# A minibinder for a protein tyrosine phosphatase

Our target is a protein tyrosine phosphatase, or possibly one domain of it, from the PVC group of bacteria.

Here is its sequence: MPKKRILFLCTGNVCRSPMAEYLLRDRLGRDSGWDVESAGLSTCNGMPASGAAIIALRELNIDMKAHLSRPVSRELVDSASLIVVMTASHLTQLRAMYPLVVEKSFLLKSFTPNGRGGDVEDPIGASVEVYCGIRDEIEEALPELISFVKSLESE

And here is our 69-residue starting binder: GLTPAEERRKRELERLMRREIAKMPRRQRERIPMAVFRAKHRLLRRFPEDERLLRYAAYEVLERLEAEA

A model of the two together, with the target as the first chain:
Amino acid sequence: MPKKRILFLCTGNVCRSPMAEYLLRDRLGRDSGWDVESAGLSTCNGMPASGAAIIALRELNIDMKAHLSRPVSRELVDSASLIVVMTASHLTQLRAMYPLVVEKSFLLKSFTPNGRGGDVEDPIGASVEVYCGIRDEIEEALPELISFVKSLESE
Amino acid sequence: GLTPAEERRKRELERLMRREIAKMPRRQRERIPMAVFRAKHRLLRRFPEDERLLRYAAYEVLERLEAEA
């Protein structure tokens, strides 16, 4: 079977989606059968992750300094097995650009223990402490997301 | 667009997908988008050659089930 791909999206691909990418990749490990990637709905190639995001992940001994932003593309969307976005507005924008992804696109917080959904807010311009809070919001969704993708492998 | 043969196969995959969803526990069935995704993945393992048509079928089943809810 080809390796499965999870694609995280946010607007700029310098904060939320790369934090989710690095957090999930770290938790899954290299032998998971899943590649984890991220991109931005409205961004340029080659921007590093924000300094505050780098600091927030370093607290968990995760090094994201190699991350460079990239815009979403049809190729990325088509190759993705699962697409996860940070806000309801992201989901609406993504589906307007690529209508057929409706069946494989989900809001990150739909994977939280409460299952209510909700947005991961844009931390732009905020303190490292706010970025750490956003990191923790993302981490709250990861156990259920991991359980979901692992259940696909065993069924 | 799809050819007539592809349209027929897509409709067959839609029927199989709804059958797979009906087999799921209520807790899984209630979360419609995730249930449709699980069903698509199960059928993709059985019919890997239908990957493209399964995406179309999943889109239609999802739209239909959400309209019914």

The site centres on a hydrophobic patch formed by target F106, F111, F148 and L152, which binder helix 3 covers. Helix 4 lies against target L100, V102 and E103, while a binder loop reaches toward target S110 and E144. All the structures and binding changes we will discuss come from a model's predictions, with nothing measured. Each mutant is built on the running best, initially the starting design, and substitutions always refer to the binder.

## The two contact helices

For the mutant Y56->L, predicted affinity is similar to that of the running best. This helix 4 tyrosine rests against target L100, and leucine does the same, suggesting that the contact needs no aromatic ring. We keep tyrosine.

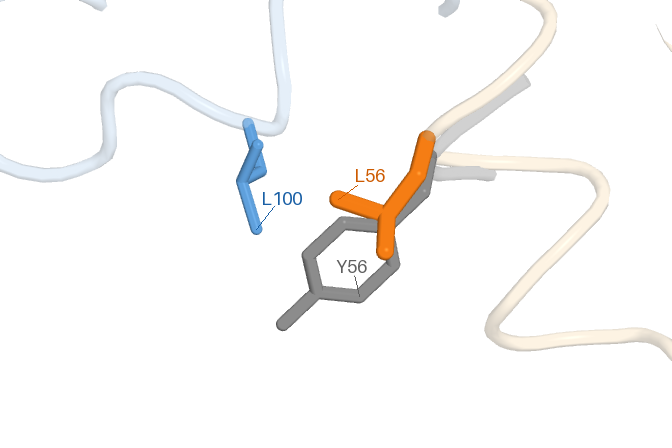
Y56->L beside target L100, with the old side chain gray, the new one orange and the target blue. Dashes in these pictures mark polar contacts in a single prediction; the text follows the consensus of the predictions, so the two can differ.

With F37->P/L62->A, predicted binding is greatly weakened. Binder F37, in helix 3, had been nestled among target S81, L82, K104, F106, F148 and L152, while L62 in helix 4 touched target V102. The mutant cannot be placed reliably on the target. Proline both removes the ring and tends to break helices, making it the likelier culprit, though the shorter alanine may contribute.

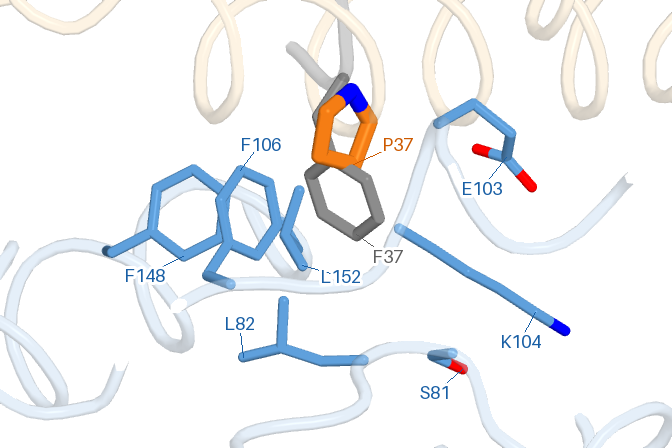
F37->P among target L82, K104, F106, F148 and L152.

R38->Q destabilizes the modelled complex. Glutamine at this helix 3 position still touches target F148 and hydrogen-bonds to S151, but being neutral, it loses the salt bridge to E155. Binder R45 gains a hydrogen bond to the backbone of target S154, apparently too little to replace that charge pair.

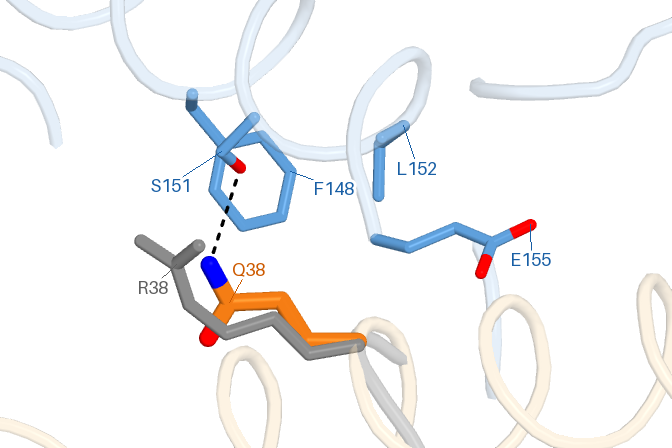
R38->Q near target F148, S151 and E155.

What happens to predicted binding with M34->Q is that it goes up. Methionine, in helix 3, lay against target F106, S110, F111 and F148. Glutamine keeps the aromatic contacts and adds hydrogen bonds to the side chain and backbone of S110, plausibly suiting the polar rim of a greasy patch. Elsewhere, binder R31 gains hydrogen bonds to the backbone of target T112 and P113, and binder E63 pairs with target R95, although binder F37 loses touch with S81 and L82. This becomes the running best.

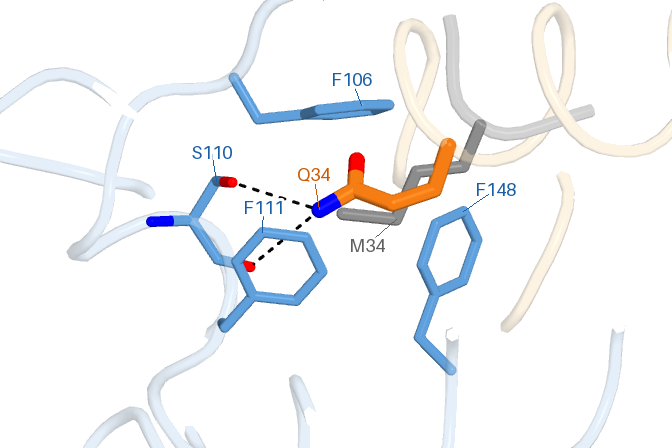
M34->Q against target F106, S110, F111 and F148.

For P33->A/Y56->E/R64->E, predicted affinity is lower than the running best's. Alanine preserves proline's contact with target F106, and position 64 has no lasting contact either way. Glutamate at 56, however, leaves target L100, as does binder Y59, and the E63 salt bridge disappears. A charge beside that leucine is a plausible cause, though it is not isolated here.

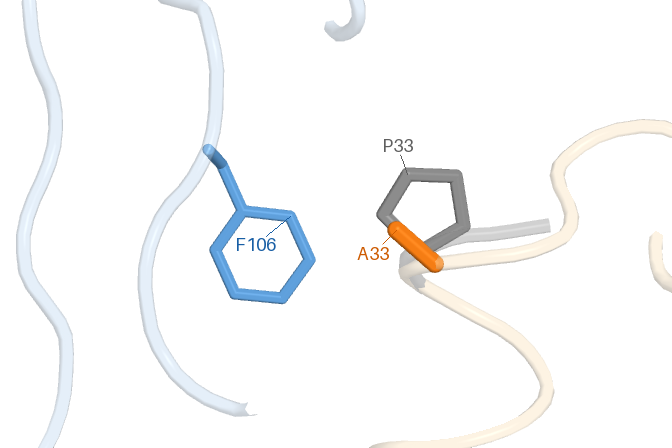
P33->A beside target F106.

## The hydrophobic patch and its rim

With Q34->W/L53->E, binding is predicted to weaken. Tryptophan covers the same target residues as glutamine but makes no hydrogen bonds to S110, and binder R31 loses its links to target T112, P113 and E144. Position 53 stays off the interface. Bulk seems a poor replacement for polar bonding, although glutamate could also affect helix 4.

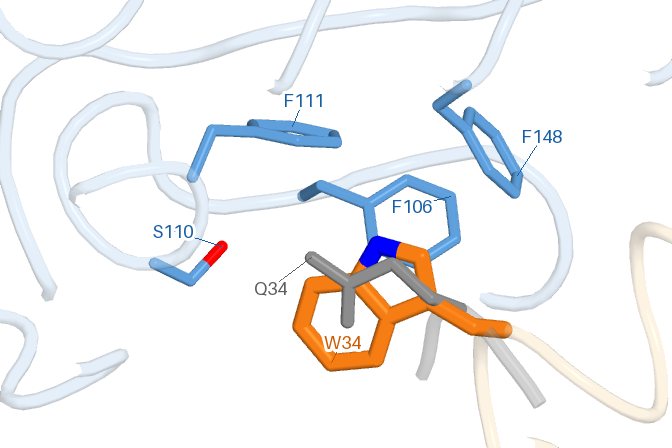
Q34->W against target F106, S110, F111 and F148.

F37->L/Y56->F destabilizes the predicted complex. Leucine still reaches target K104, F106, F148 and L152, and phenylalanine still meets L100. But binder Q34 loses its bond to the S110 backbone, and R31 its bonds to T112 and P113. Perhaps the smaller leucine seats helix 3 differently, though we cannot separate the two substitutions.

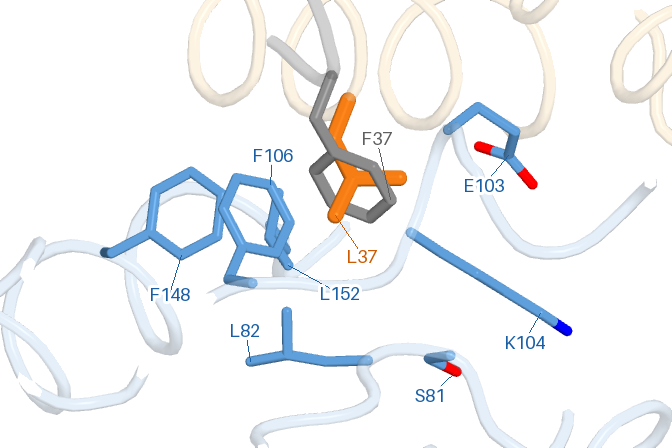
F37->L among target K104, F106, F148 and L152.

With F37->Y, predicted binding stays put. Tyrosine keeps the ring's contacts, adds target L82 and hydrogen-bonds to the backbone of target S81. The new bond may only repay the cost of taking a hydroxyl out of water. Phenylalanine remains in the running best.

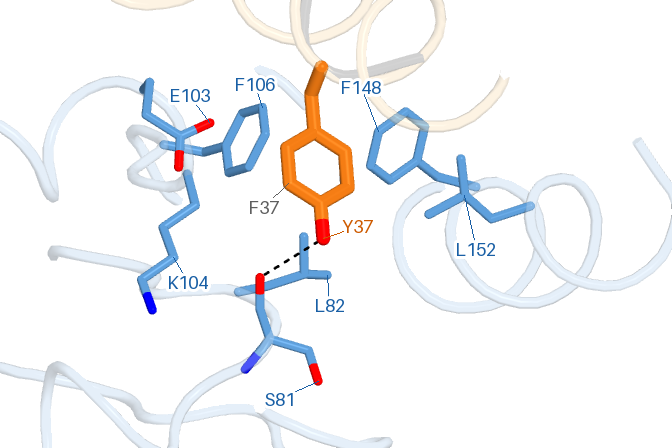
F37->Y near target S81, L82, F106 and F148.

For R31->T/F37->M/A58->P, predicted affinity is far lower, and the model finds no dependable binding position. Threonine removes the charge that paired with target E144, methionine removes the ring from the central patch, and proline enters helix 4 where alanine touched target E103. Any of these could do damage.

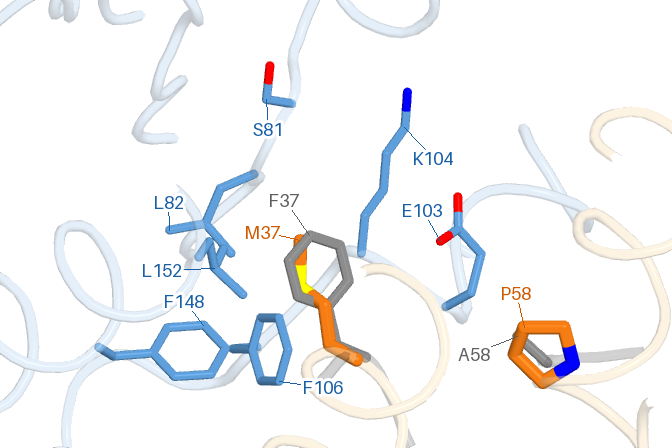
F37->M and A58->P with target E103, F106, F148 and L152.

With Q34->S/Y59->F, the prediction is weakened binding. Serine, presumably too short to reach target S110, touches only F148, and binder R31 loses its bonds to T112 and P113. In helix 4, phenylalanine keeps tyrosine's contacts with target L100 and V102 and adds P99, so the visible losses cluster around position 34.

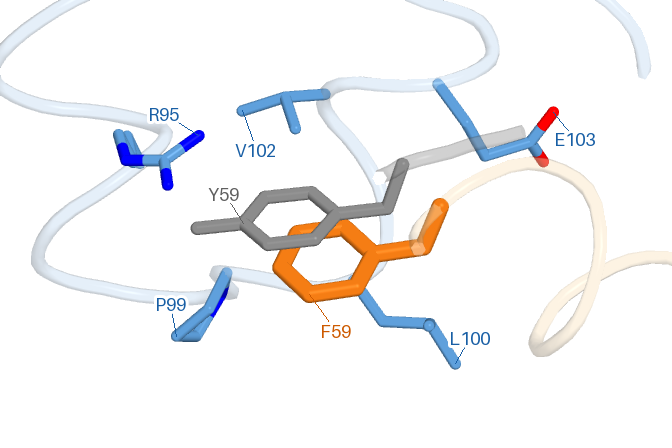
Y59->F beside target P99, L100 and V102.

Q34->A/Y59->F strongly destabilizes the modelled complex. The contacts resemble those of the previous mutant, except that binder R31 also loses its salt bridge to target E144. Since these two mutants differ only at 34, alanine is the poorer choice in this setting, perhaps because it offers neither reach nor polarity. We keep Q34.

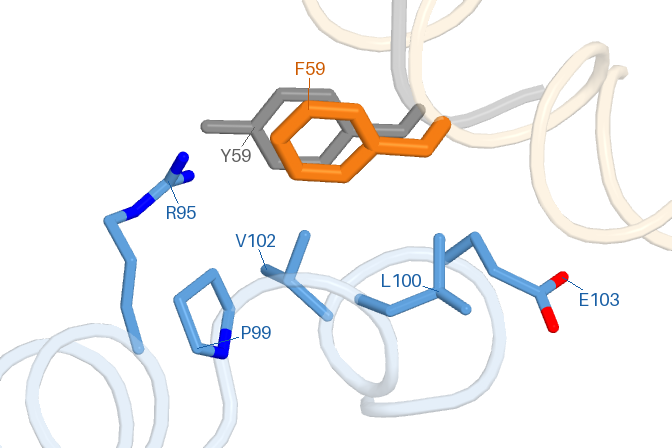
Y59->F near target P99, L100 and V102, in the mutant carrying A34.

What happens to predicted binding with F37->Y/Y59->K is that it goes up. Tyrosine again reaches target L82 and the S81 backbone. Lysine at 59 gives up target L100, keeps V102 and adds P99, while binder E63 loses its pairing with R95. Because F37->Y alone made little difference, lysine seems responsible, by itself or together with tyrosine. Its hydrocarbon stem could lie along the target with its charge in water, but the contacts do not clearly explain the gain. Both substitutions join the running best.

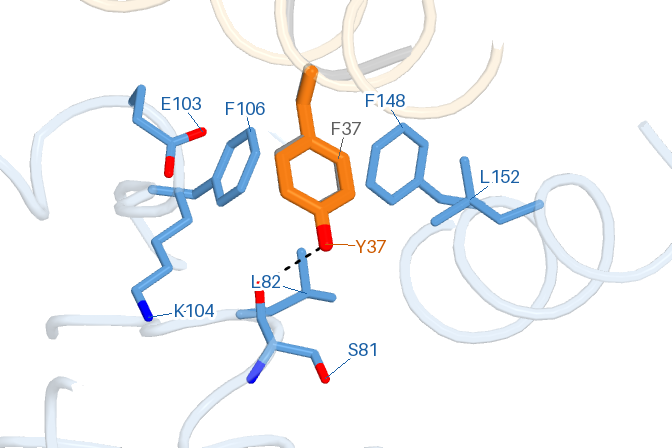
F37->Y with target S81, L82, K104, F106 and F148, in the mutant carrying K59.

## The loop and helix 4

For T3->S/R31->K/R64->E, predicted affinity is similar to the running best's. Positions 3 and 64 have no persistent contact with the target. In the loop, lysine keeps arginine's hydrogen bond to the backbone of target S110 but drops those to T112 and P113, along with the E144 salt bridge. Those extra links may be worth little, being exposed to water.

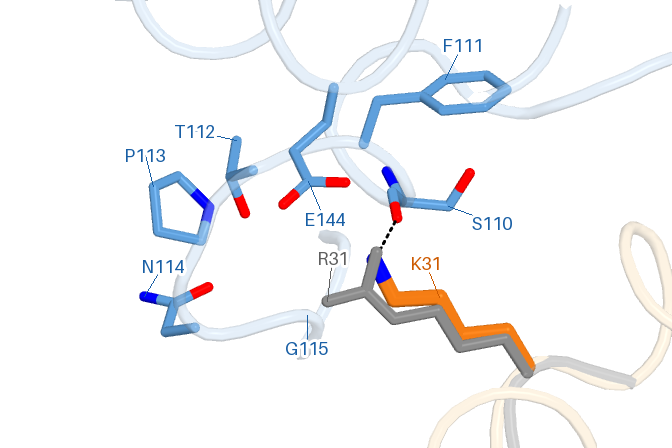
R31->K near target S110, T112, P113 and E144.

With M17->I/R31->K, predicted binding is essentially unchanged. Position 17, in helix 1, is away from the interface, and lysine again holds only the backbone of target S110. This supports the idea that either basic residue serves at 31. Neither of these lysine mutants is carried forward.

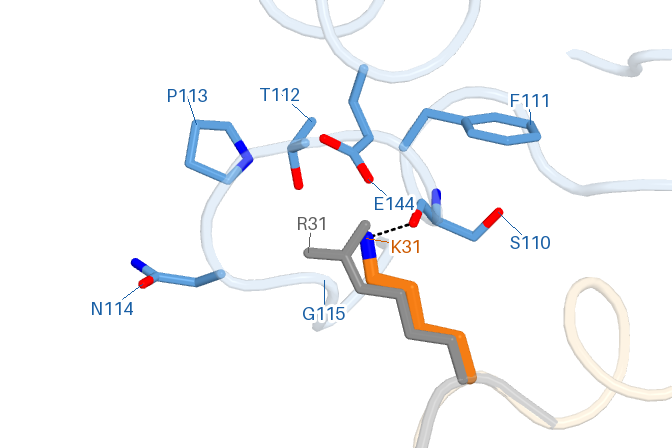
R31->K near target S110 and E144, in the mutant carrying I17.

R55->K/A58->H greatly destabilizes the predicted complex. Position 55 only grazes target E103 before and after, while histidine brings a ring to where alanine fitted against that glutamate. Some new contacts form, but binder Y56 leaves target L100, K59 leaves V102 and R38 loses its salt bridge to E155. Crowding at 58 may lever helix 4 away, though the lysine could share the blame.

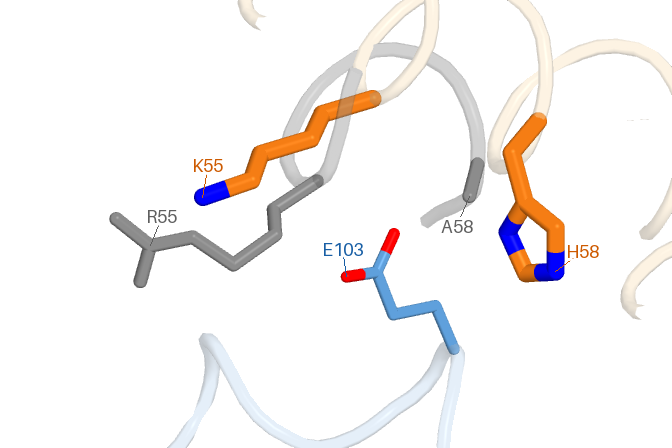
A58->H and R55->K beside target E103.

With T3->S/R31->K/L62->V, predicted binding goes up. Position 3 remains off the interface, lysine now holds both target S110 and E144, though not T112 or P113, and valine touches target V102 just as leucine did. The first two substitutions appeared earlier in a neutral mutant, which points toward valine without isolating it. A more compact side chain may fit better, though the contacts leave that open. This is our new running best.

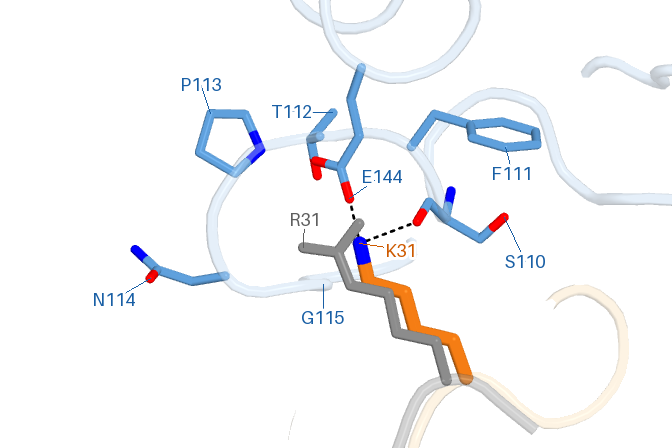
R31->K near target S110 and E144, in the mutant carrying S3 and V62.

For K31->R/Y37->A/R55->L, predicted affinity is far lower. Arginine keeps the salt bridge to target E144 and exchanges the S110 backbone for that of T112. Leucine at 55 touches target E103 but loses L100, which arginine reaches in the running best. Alanine at 37 retains only target F148, abandoning S81, L82, K104, F106 and L152. That emptied space is the likeliest cause, so we discard this mutant.

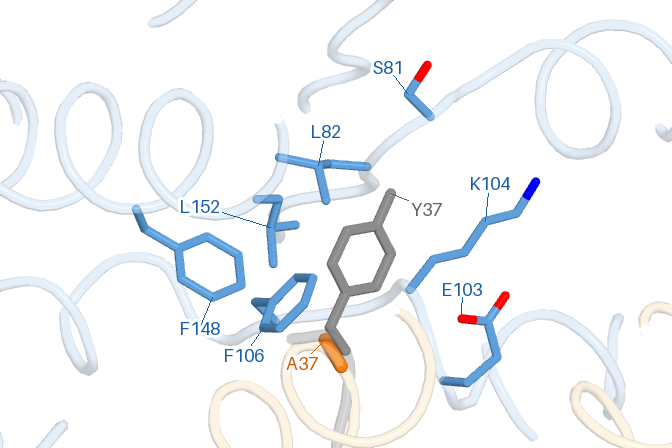
Y37->A among target S81, L82, F106, F148 and L152.

## The whole interface

The best design overall carries T3->S/R31->K/M34->Q/F37->Y/Y59->K/L62->V. It is predicted to bind far better than the starting design, and its interface is modelled with confidence.

Its sequence is: GLSPAEERRKRELERLMRREIAKMPRRQREKIPQAVYRAKHRLLRRFPEDERLLRYAAKEVVERLEAEA

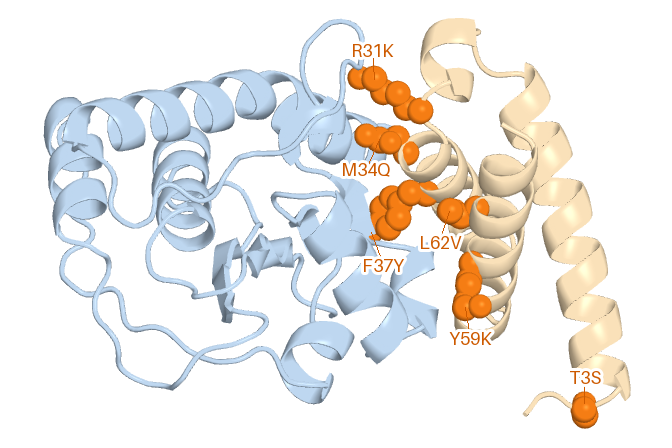
The final complex, with the target pale blue, the binder pale orange and the side chains that differ from the start as orange spheres.

So what does this target want? The predictions favor an aromatic ring, phenylalanine or tyrosine, at binder position 37, against target F106, F148 and L152. At 34 they favor glutamine, long enough to lie on the aromatic patch and polar enough to bond with target S110. Around that centre they favor positive charge: lysine or arginine at 31 near target E144, and arginine at 38 toward E155. In the final model, though, it is binder R42 and R45 that pair with E155, while K40 pairs with target E103.

Along helix 4, the predictions favor a hydrophobic residue at 56 for target L100, a small alanine at 58 against E103, and lysine at 59 with valine at 62 beside V102. They disfavor neutralizing R38 and, judging from mutants with several substitutions, proline within the contact helices, a smaller residue at 37, short or very bulky residues at 34, an acid at 56 and bulk at 58.